# Editing a minibinder against cytochrome C

A loop phenylalanine stood out at this site on cytochrome C, amid a second phenylalanine and several basic side chains. Every structure and binding outcome here was computed, not measured.

Target sequence: MDRYADIVGILEGAVSSDDIGAHKNFWRTLTRDEFVAYKVFGSVALIAPSKVGNGFDPVESNLVKALEARQPFGRDVGVAGATFRRMPAGRPVVSQDQIDRVRAWLEAGAPA

Starting binder: SGSFKYFPEAEMRRQEREIEEMDEDFLEEYLRWLRSQDVEGFPREVYEQARRLFLAARRVLRRKRRERRQ

Computed backbone of the complex, before any changes:
């Protein structure tokens, strides 16, 4: 079972060294508890709570939407009307295996 | 879905300090997000906060573009 550090490892592998910064790399300064409560720009929740039980919802989580280039993400890869670029921007997509690990981690309650 | 809402002044100042540290690409996304807000529904105070952060972000973005073009 992946832990928070394993998920951070996936995110670290996806970005270039030129994108290192708290706002773009919000995980670097956050504990697991801060990460799951994090709001980009103070407003845009990164992680969505599950409507059932204590876990989280990967389908509705902006982290997963960004990795998968689903609205509101994907402006740079042809998603019409999207506000934000895909995560990562300008680099190869995160593999489906790695995205599936992020989803499973969220469904499991995002263990530390 | 992340609508802009009221922030205490201390948080506004924290966000302004963070704007100064944003890179050019992140500032462009932030400005895009701010432009996407349905401002007609905002109380005046919330609108003024969003405008304050928009102007700060635009100022920093313009500065970084000038520095890059040298």
């Amino acid at each position: 079972m992946d832990r928070y550090a394993d998920i951070v490892g996936i995110l670290e592998g996806a970005v270039s060294s030129d994108d290192i910064g708290a706002h773009k790399n919000f995980w670097r300064t956050l504990t697991r508890d801060e990460f799951v409560a994090y709001k980009v720009f103070g407003s845009v929740a990164l992680i969505a709570p599950s409507k059932v039980g204590n876990g989280f919802d990967p389908v509705e989580s902006n982290l997963v939407k960004a990795l998968e280039a689903r609205q509101p993400f994907g402006r740079d890869v042809g998603v019409a009307g999207a506000t934000f670029r895909r995560m990562p921007a300008g680099r190869p997509v995160v593999s489906q295996d790695q995205i599936d690990r992020v989803r499973a981690w969220l469904e499991a309650g995002a263990p530390a | 879905s992340g609508s802009f809402k009221y922030f205490p002044e201390a948080e506004m100042r924290r966000q302004e300090r963070e704007i100064e540290e944003m890179d050019e690409d992140f500032l462009e996304e932030y400005l895009r997000w701010l432009r996407s807000q349905d401002v007609e529904g905002f109380p005046r105070e919330v609108y003024e906060q969003a405008r304050r952060l928009f102007l700060a972000a635009r100022r920093v973005l313009r500065r970084k573009r000038r520095e890059r073009r040298q």

Each variant was made from the working design, the best so far. Residues belong to the binder unless introduced as the target's.

## Variant 1

The edits were aspartate 23 to glutamate, glutamate 29 to isoleucine, tyrosine 30 to phenylalanine and arginine 32 to tyrosine. The originals touched target Lys24, Arg85, Phe41 and Thr83, respectively. Here the edits sharply lowered predicted binding. No reliable pose emerged, perhaps because isoleucine could not keep Glu29's salt bridge.

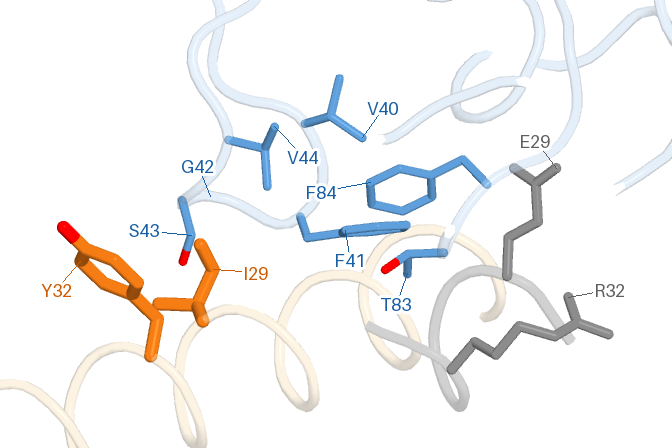
Glutamate 29 to isoleucine and arginine 32 to tyrosine, overlaid on the earlier pose near target Thr83 and Phe84 (old side chains gray, new orange, target blue). Dashes in these pictures mark polar contacts in a single prediction; some don't hold up in repeat predictions, and the text doesn't count them.

## Variant 2

Phenylalanine 7 to glutamine, glutamate 29 to aspartate and arginine 32 to glutamine replaced residues contacting target Gly42, Arg85 and Arg75, respectively. Against the working design, modelled binding was far inferior. Placement was uncertain; the shorter acid may have reached target Arg85 poorly.

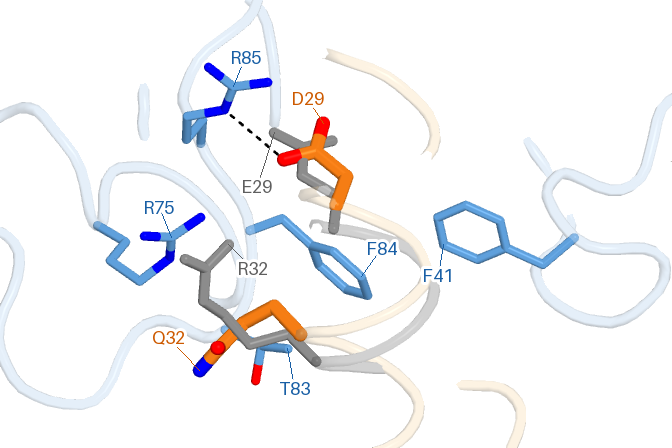
Glutamate 29 to aspartate and arginine 32 to glutamine, near target Arg75 and Arg85.

## Variant 3

Lysine 5 to arginine accompanied phenylalanine 26 to glutamate. Lys5 lay near target Lys39, and Phe26 against target His23 and Phe41. Once both edits were made, the predicted interaction strengthened, and this became the working design.

Glu26 lay along target residues 21 to 24, hydrogen bonding to the backbone of target Ala22 and His23, while Met22 picked up target Phe41. Arg5 remained near a like charge. A carboxylate accepts backbone hydrogen bonds that a phenyl ring cannot, a plausible explanation, although neither edit was isolated.

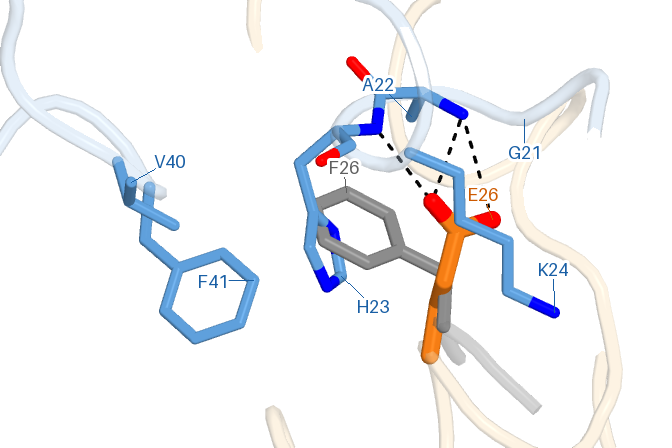
Phenylalanine 26 to glutamate, beside target Ala22 and His23.

## Variant 4

Next came phenylalanine 4 to leucine, glutamate 26 to tyrosine and tryptophan 33 to tyrosine. Phe4 grazed target Ser43, Glu26 held the target backbone, and Trp33 spanned target Phe41, Ser43, Val44, Thr83 and Phe84. Predicted recognition was poorer than in the working design. Tyr26 lacked the backbone bonds and Tyr33 covered less surface; either could have mattered.

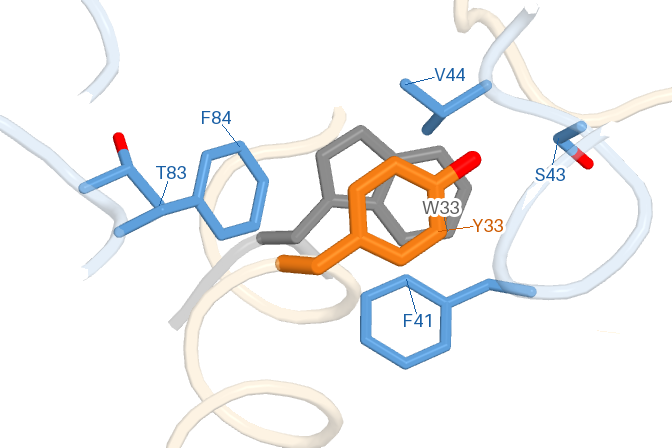
Tryptophan 33 to tyrosine, among target Phe41, Val44 and Phe84.

## Variant 5

Phenylalanine 4 to tryptophan, arginine 5 to methionine and aspartate 23 to glutamate changed neighbours of target Ser43, Lys39 and Lys24, respectively. Here computed binding fell steeply. Without a dependable pose, the cause remained unclear.

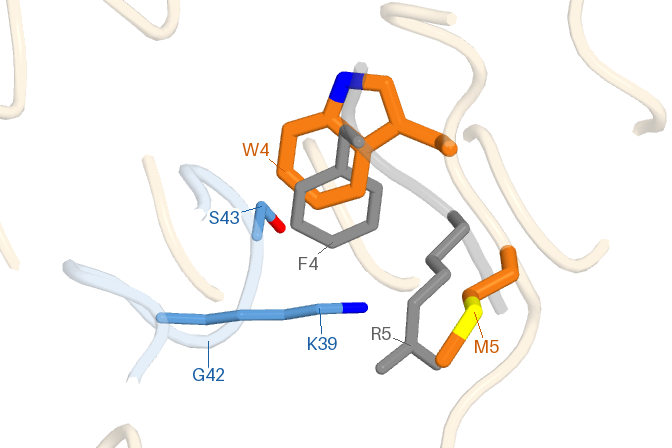
Arginine 5 to methionine and phenylalanine 4 to tryptophan, overlaid on the earlier pose near target Lys39 and Ser43.

## Variant 6

The edits were phenylalanine 7 to tyrosine and glutamate 29 to glutamine. Phe7 rested on target Gly42; Glu29 paired with target Arg85. Compared with the working design, predicted binding was much inferior. The binder could not be placed confidently, possibly because a neutral amide cannot form a salt bridge.

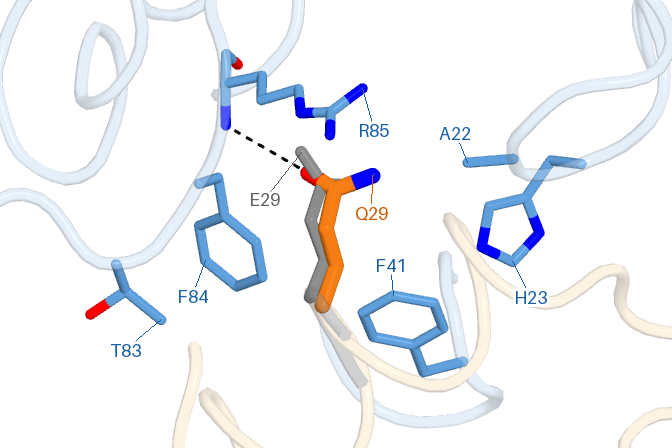
Glutamate 29 to glutamine, near target Phe84 and Arg85.

## Variant 7

Alanine 10 to glutamate, outside the interface, joined glutamate 26 to phenylalanine and tryptophan 33 to tyrosine, at contacts with target His23 and Phe84, respectively. With these made, the modelled interaction was severely undermined. Tyr33 hydrogen bonded to target Ser43 and Phe26 met target Lys24 and Phe41, apparently poor compensation for Glu26's backbone bonds.

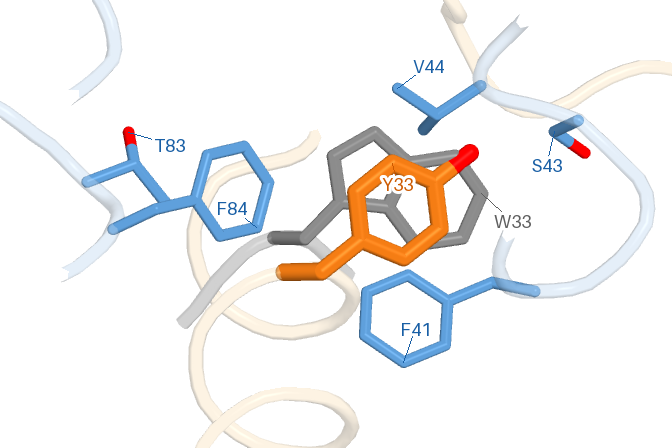
Tryptophan 33 to tyrosine, beside target Ser43 and Phe84.

## Variant 8

This variant combined serine 1 to valine, glycine 2 to threonine, glutamine 15 to leucine and tryptophan 33 to isoleucine. Ser1 hydrogen bonded to target Asn62, Gly2 and Gln15 made glancing contacts, and Trp33 touched both target phenylalanines. Predicted recognition was far poorer. No trustworthy pose formed, perhaps reflecting the missing aromatic ring.

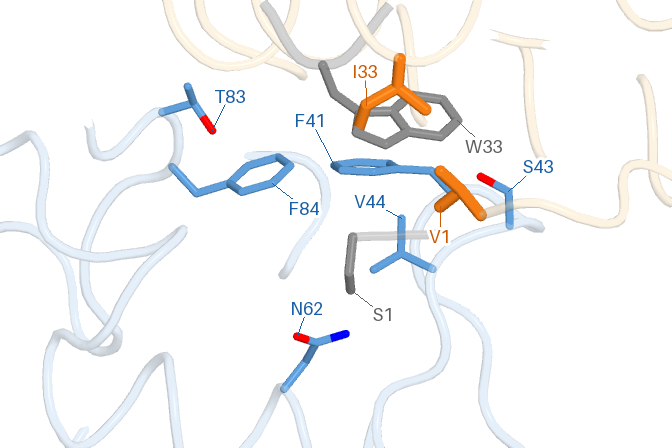
Tryptophan 33 to isoleucine and serine 1 to valine, with target Phe41, Asn62 and Phe84.

## Variant 9

Arginine 5 to proline, phenylalanine 7 to methionine and glutamate 26 to tyrosine altered neighbours of target Lys39, Gly42 and His23, respectively. These edits greatly lowered expected binding. Pro5 and Met7 made no lasting contact, Tyr26 lacked the backbone bonds, and Asp25 lost target Arg85. Together these losses probably outweighed Gln15's new backbone bond to target Phe41.

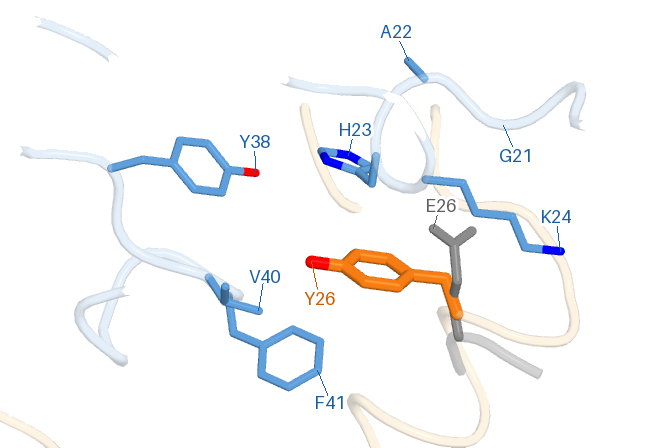
Glutamate 26 to tyrosine, near target His23 and Phe41.

## Variant 10

Glycine 2 to valine came with glutamate 26 to aspartate. Gly2 skimmed target Ser43; Glu26 bonded to target Ala22 and His23. Predicted binding was indistinguishable from the working design's, so neither edit was kept. Val2 reached target Val44 and Phe84, and Asp26 paired with target Arg85, possibly offsetting the lost bonds.

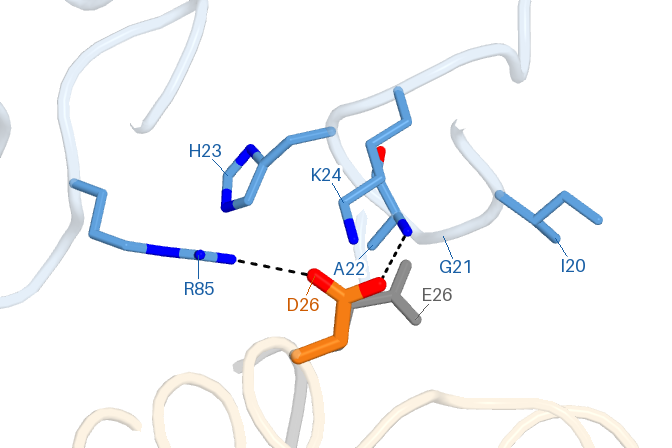
Glutamate 26 to aspartate, with target His23 and Arg85.

## Variant 11

Glutamine 15 to leucine and tryptophan 33 to threonine replaced a faint and a firm contact with target Phe41. Afterwards, the computed interaction was badly weakened. The pose was unresolved; threonine was probably too small to cover the hydrophobic patch.

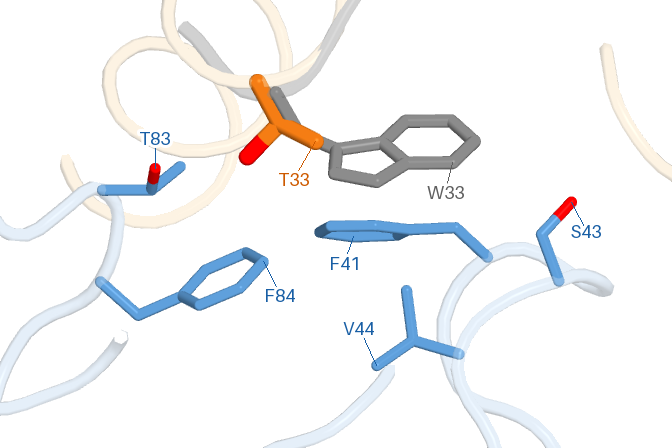
Tryptophan 33 to threonine, overlaid on the earlier pose near target Phe41 and Phe84.

## Variant 12

The edits were glycine 2 to proline, phenylalanine 7 to methionine, glutamine 15 to leucine and tryptophan 33 to phenylalanine. All the originals bordered the target loop from Phe41 to Val44. Predicted recognition improved, and all four edits entered the working design.

Pro2 settled against target Val44 and Pro72, Met7 against target Gly42, Leu15 against target Phe41, and Phe33 against target Ser43 and Phe84. Nonpolar packing shared among several residues may have more than replaced the larger ring. Leu15's presence here suggested that it alone had not sunk variants 8 and 11.

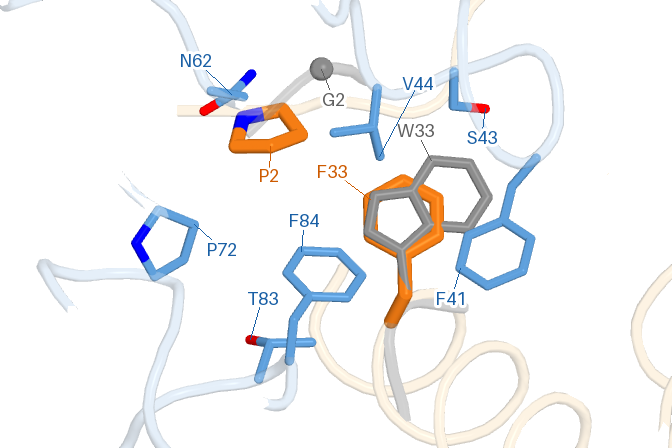
Tryptophan 33 to phenylalanine and glycine 2 to proline, near target Val44, Pro72 and Phe84.

## Variant 13

Valine 39 to threonine, glutamate 40 to glycine and valine 46 to lysine changed residues without steady target contacts. Here the edits raised predicted binding and were carried forward. The new residues also stayed off the target, but Arg5 now leaned on target Lys39, despite their like charges, and hydrogen bonded to target Gly42's backbone. The effect was presumably indirect.

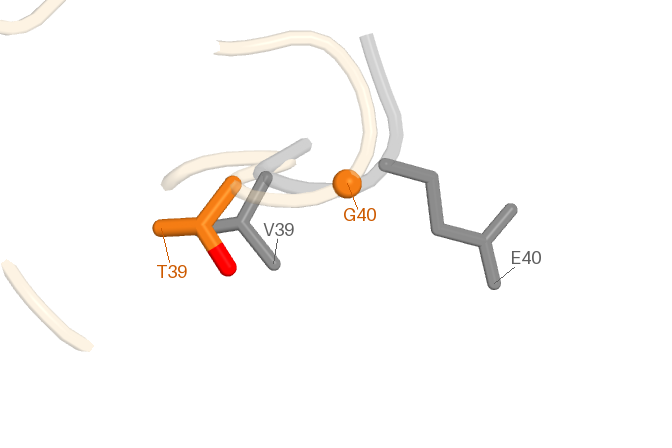
Valine 39 to threonine and glutamate 40 to glycine, with no target residue nearby.

## Variant 14

Serine 3 to glycine, leucine 15 to valine, glutamate 18 to arginine and glutamate 21 to aspartate came together. Leu15 rested on target Phe41 and Glu18 on target Ala22; the others hardly made contact. Against the working design, modelled binding was far inferior. No credible pose remained. A shorter hydrophobe, or added positive charge at a basic site, might have been responsible.

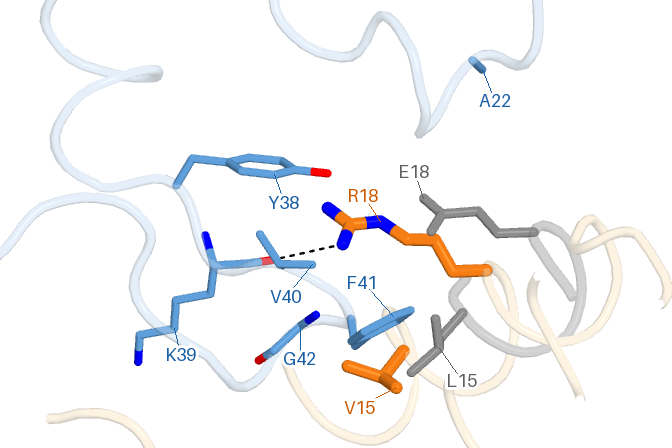
Leucine 15 to valine and glutamate 18 to arginine, near target Ala22 and Phe41.

## Variant 15

Serine 3 to valine and phenylalanine 4 to glutamate replaced residues that only brushed target Ser43. Once they were made, the predicted interaction was heavily undermined. Neither newcomer held the target, and Pro2 lost target Val44 and Pro72, suggesting that this stretch positioned the binder's N-terminus.

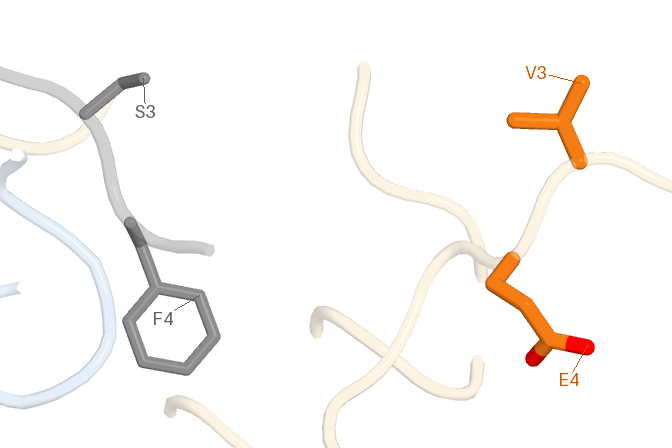
Serine 3 to valine and phenylalanine 4 to glutamate, with the old binder overlaid on the new pose and no target residue nearby.

## Variant 16

Leucine 15 to phenylalanine, glutamate 18 to asparagine and glutamate 26 to aspartate changed partners of target Phe41, Ala22 and His23, respectively. Expected recognition about equalled that of the working design, which stayed. Asn18 lost contact, but Phe15 kept target Phe41 and Asp26 paired with target Arg85, apparently an even trade.

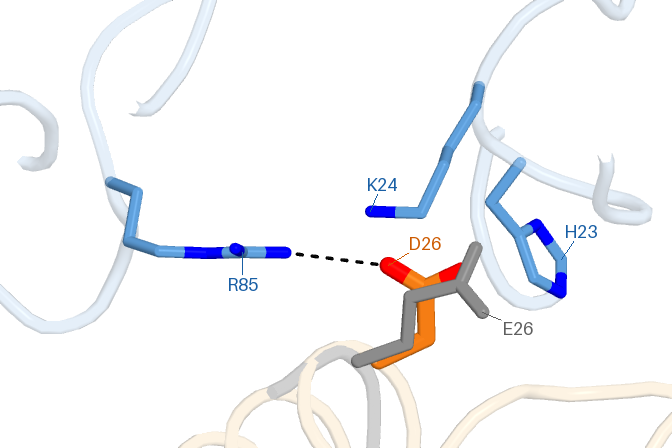
Glutamate 26 to aspartate, with target His23, Lys24 and Arg85.

## Variant 17

Isoleucine 19 to valine and glycine 41 to arginine altered positions lacking stable target contacts. Here predicted binding held steady, and the edits were dropped. Both positions remained off the interface, which probably explained the indifference.

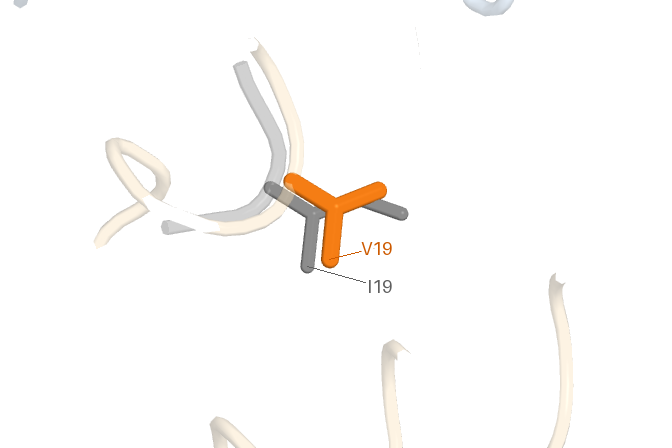
Isoleucine 19 to valine, with no target residue nearby.

## Variant 18

The edits were glutamate 18 to aspartate, glutamate 29 to lysine, tyrosine 30 to alanine and arginine 32 to glutamine. The originals touched target Ala22, Arg85, Phe41 and Thr83, respectively. Beside the working design, computed binding was far inferior. Placement was unreliable; lysine may have repelled target Arg85, while alanine offered target Phe41 little surface.

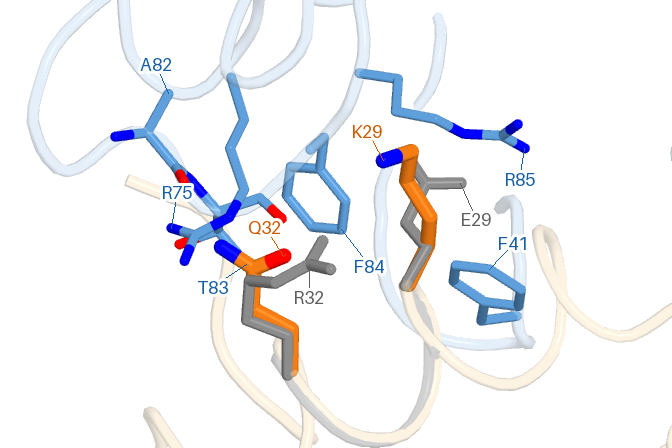
Glutamate 29 to lysine and arginine 32 to glutamine, near target Arg75 and Arg85.

## What the target wanted

Variant 13, which also carried the edits of variants 3 and 12, was best overall, with predicted binding far above the starting design's.

Final binder: SPSFRYMPEAEMRRLEREIEEMDEDELEEYLRFLRSQDTGGFPREKYEQARRLFLAARRVLRRKRRERRQ

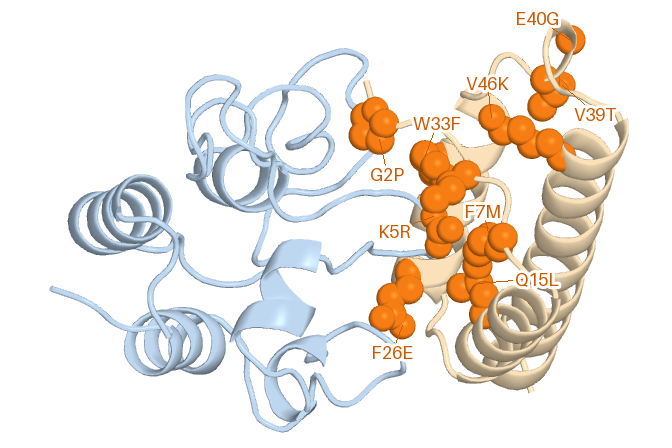
The final complex, target pale blue and binder pale orange, with side chains changed from the start as orange spheres.

The predictions favored nonpolar cover for target Phe41, Val44 and Phe84, supplied by Pro2, Leu15, Met22, Tyr30 and Phe33, with Arg5 and Met7 at target Gly42. Around this patch they favored acids: Asp23 for target Lys24, Asp25 and Glu29 for target Arg85, and Glu26 for target His23. Aspartate appeared tolerable at 26, where it switched partners.

They argued against replacing Glu29, returning an aromatic to 26, putting tyrosine or a nonaromatic residue at 33, and disturbing Phe4 or Arg32. Because every variant combined edits, each of these preferences remained an inference.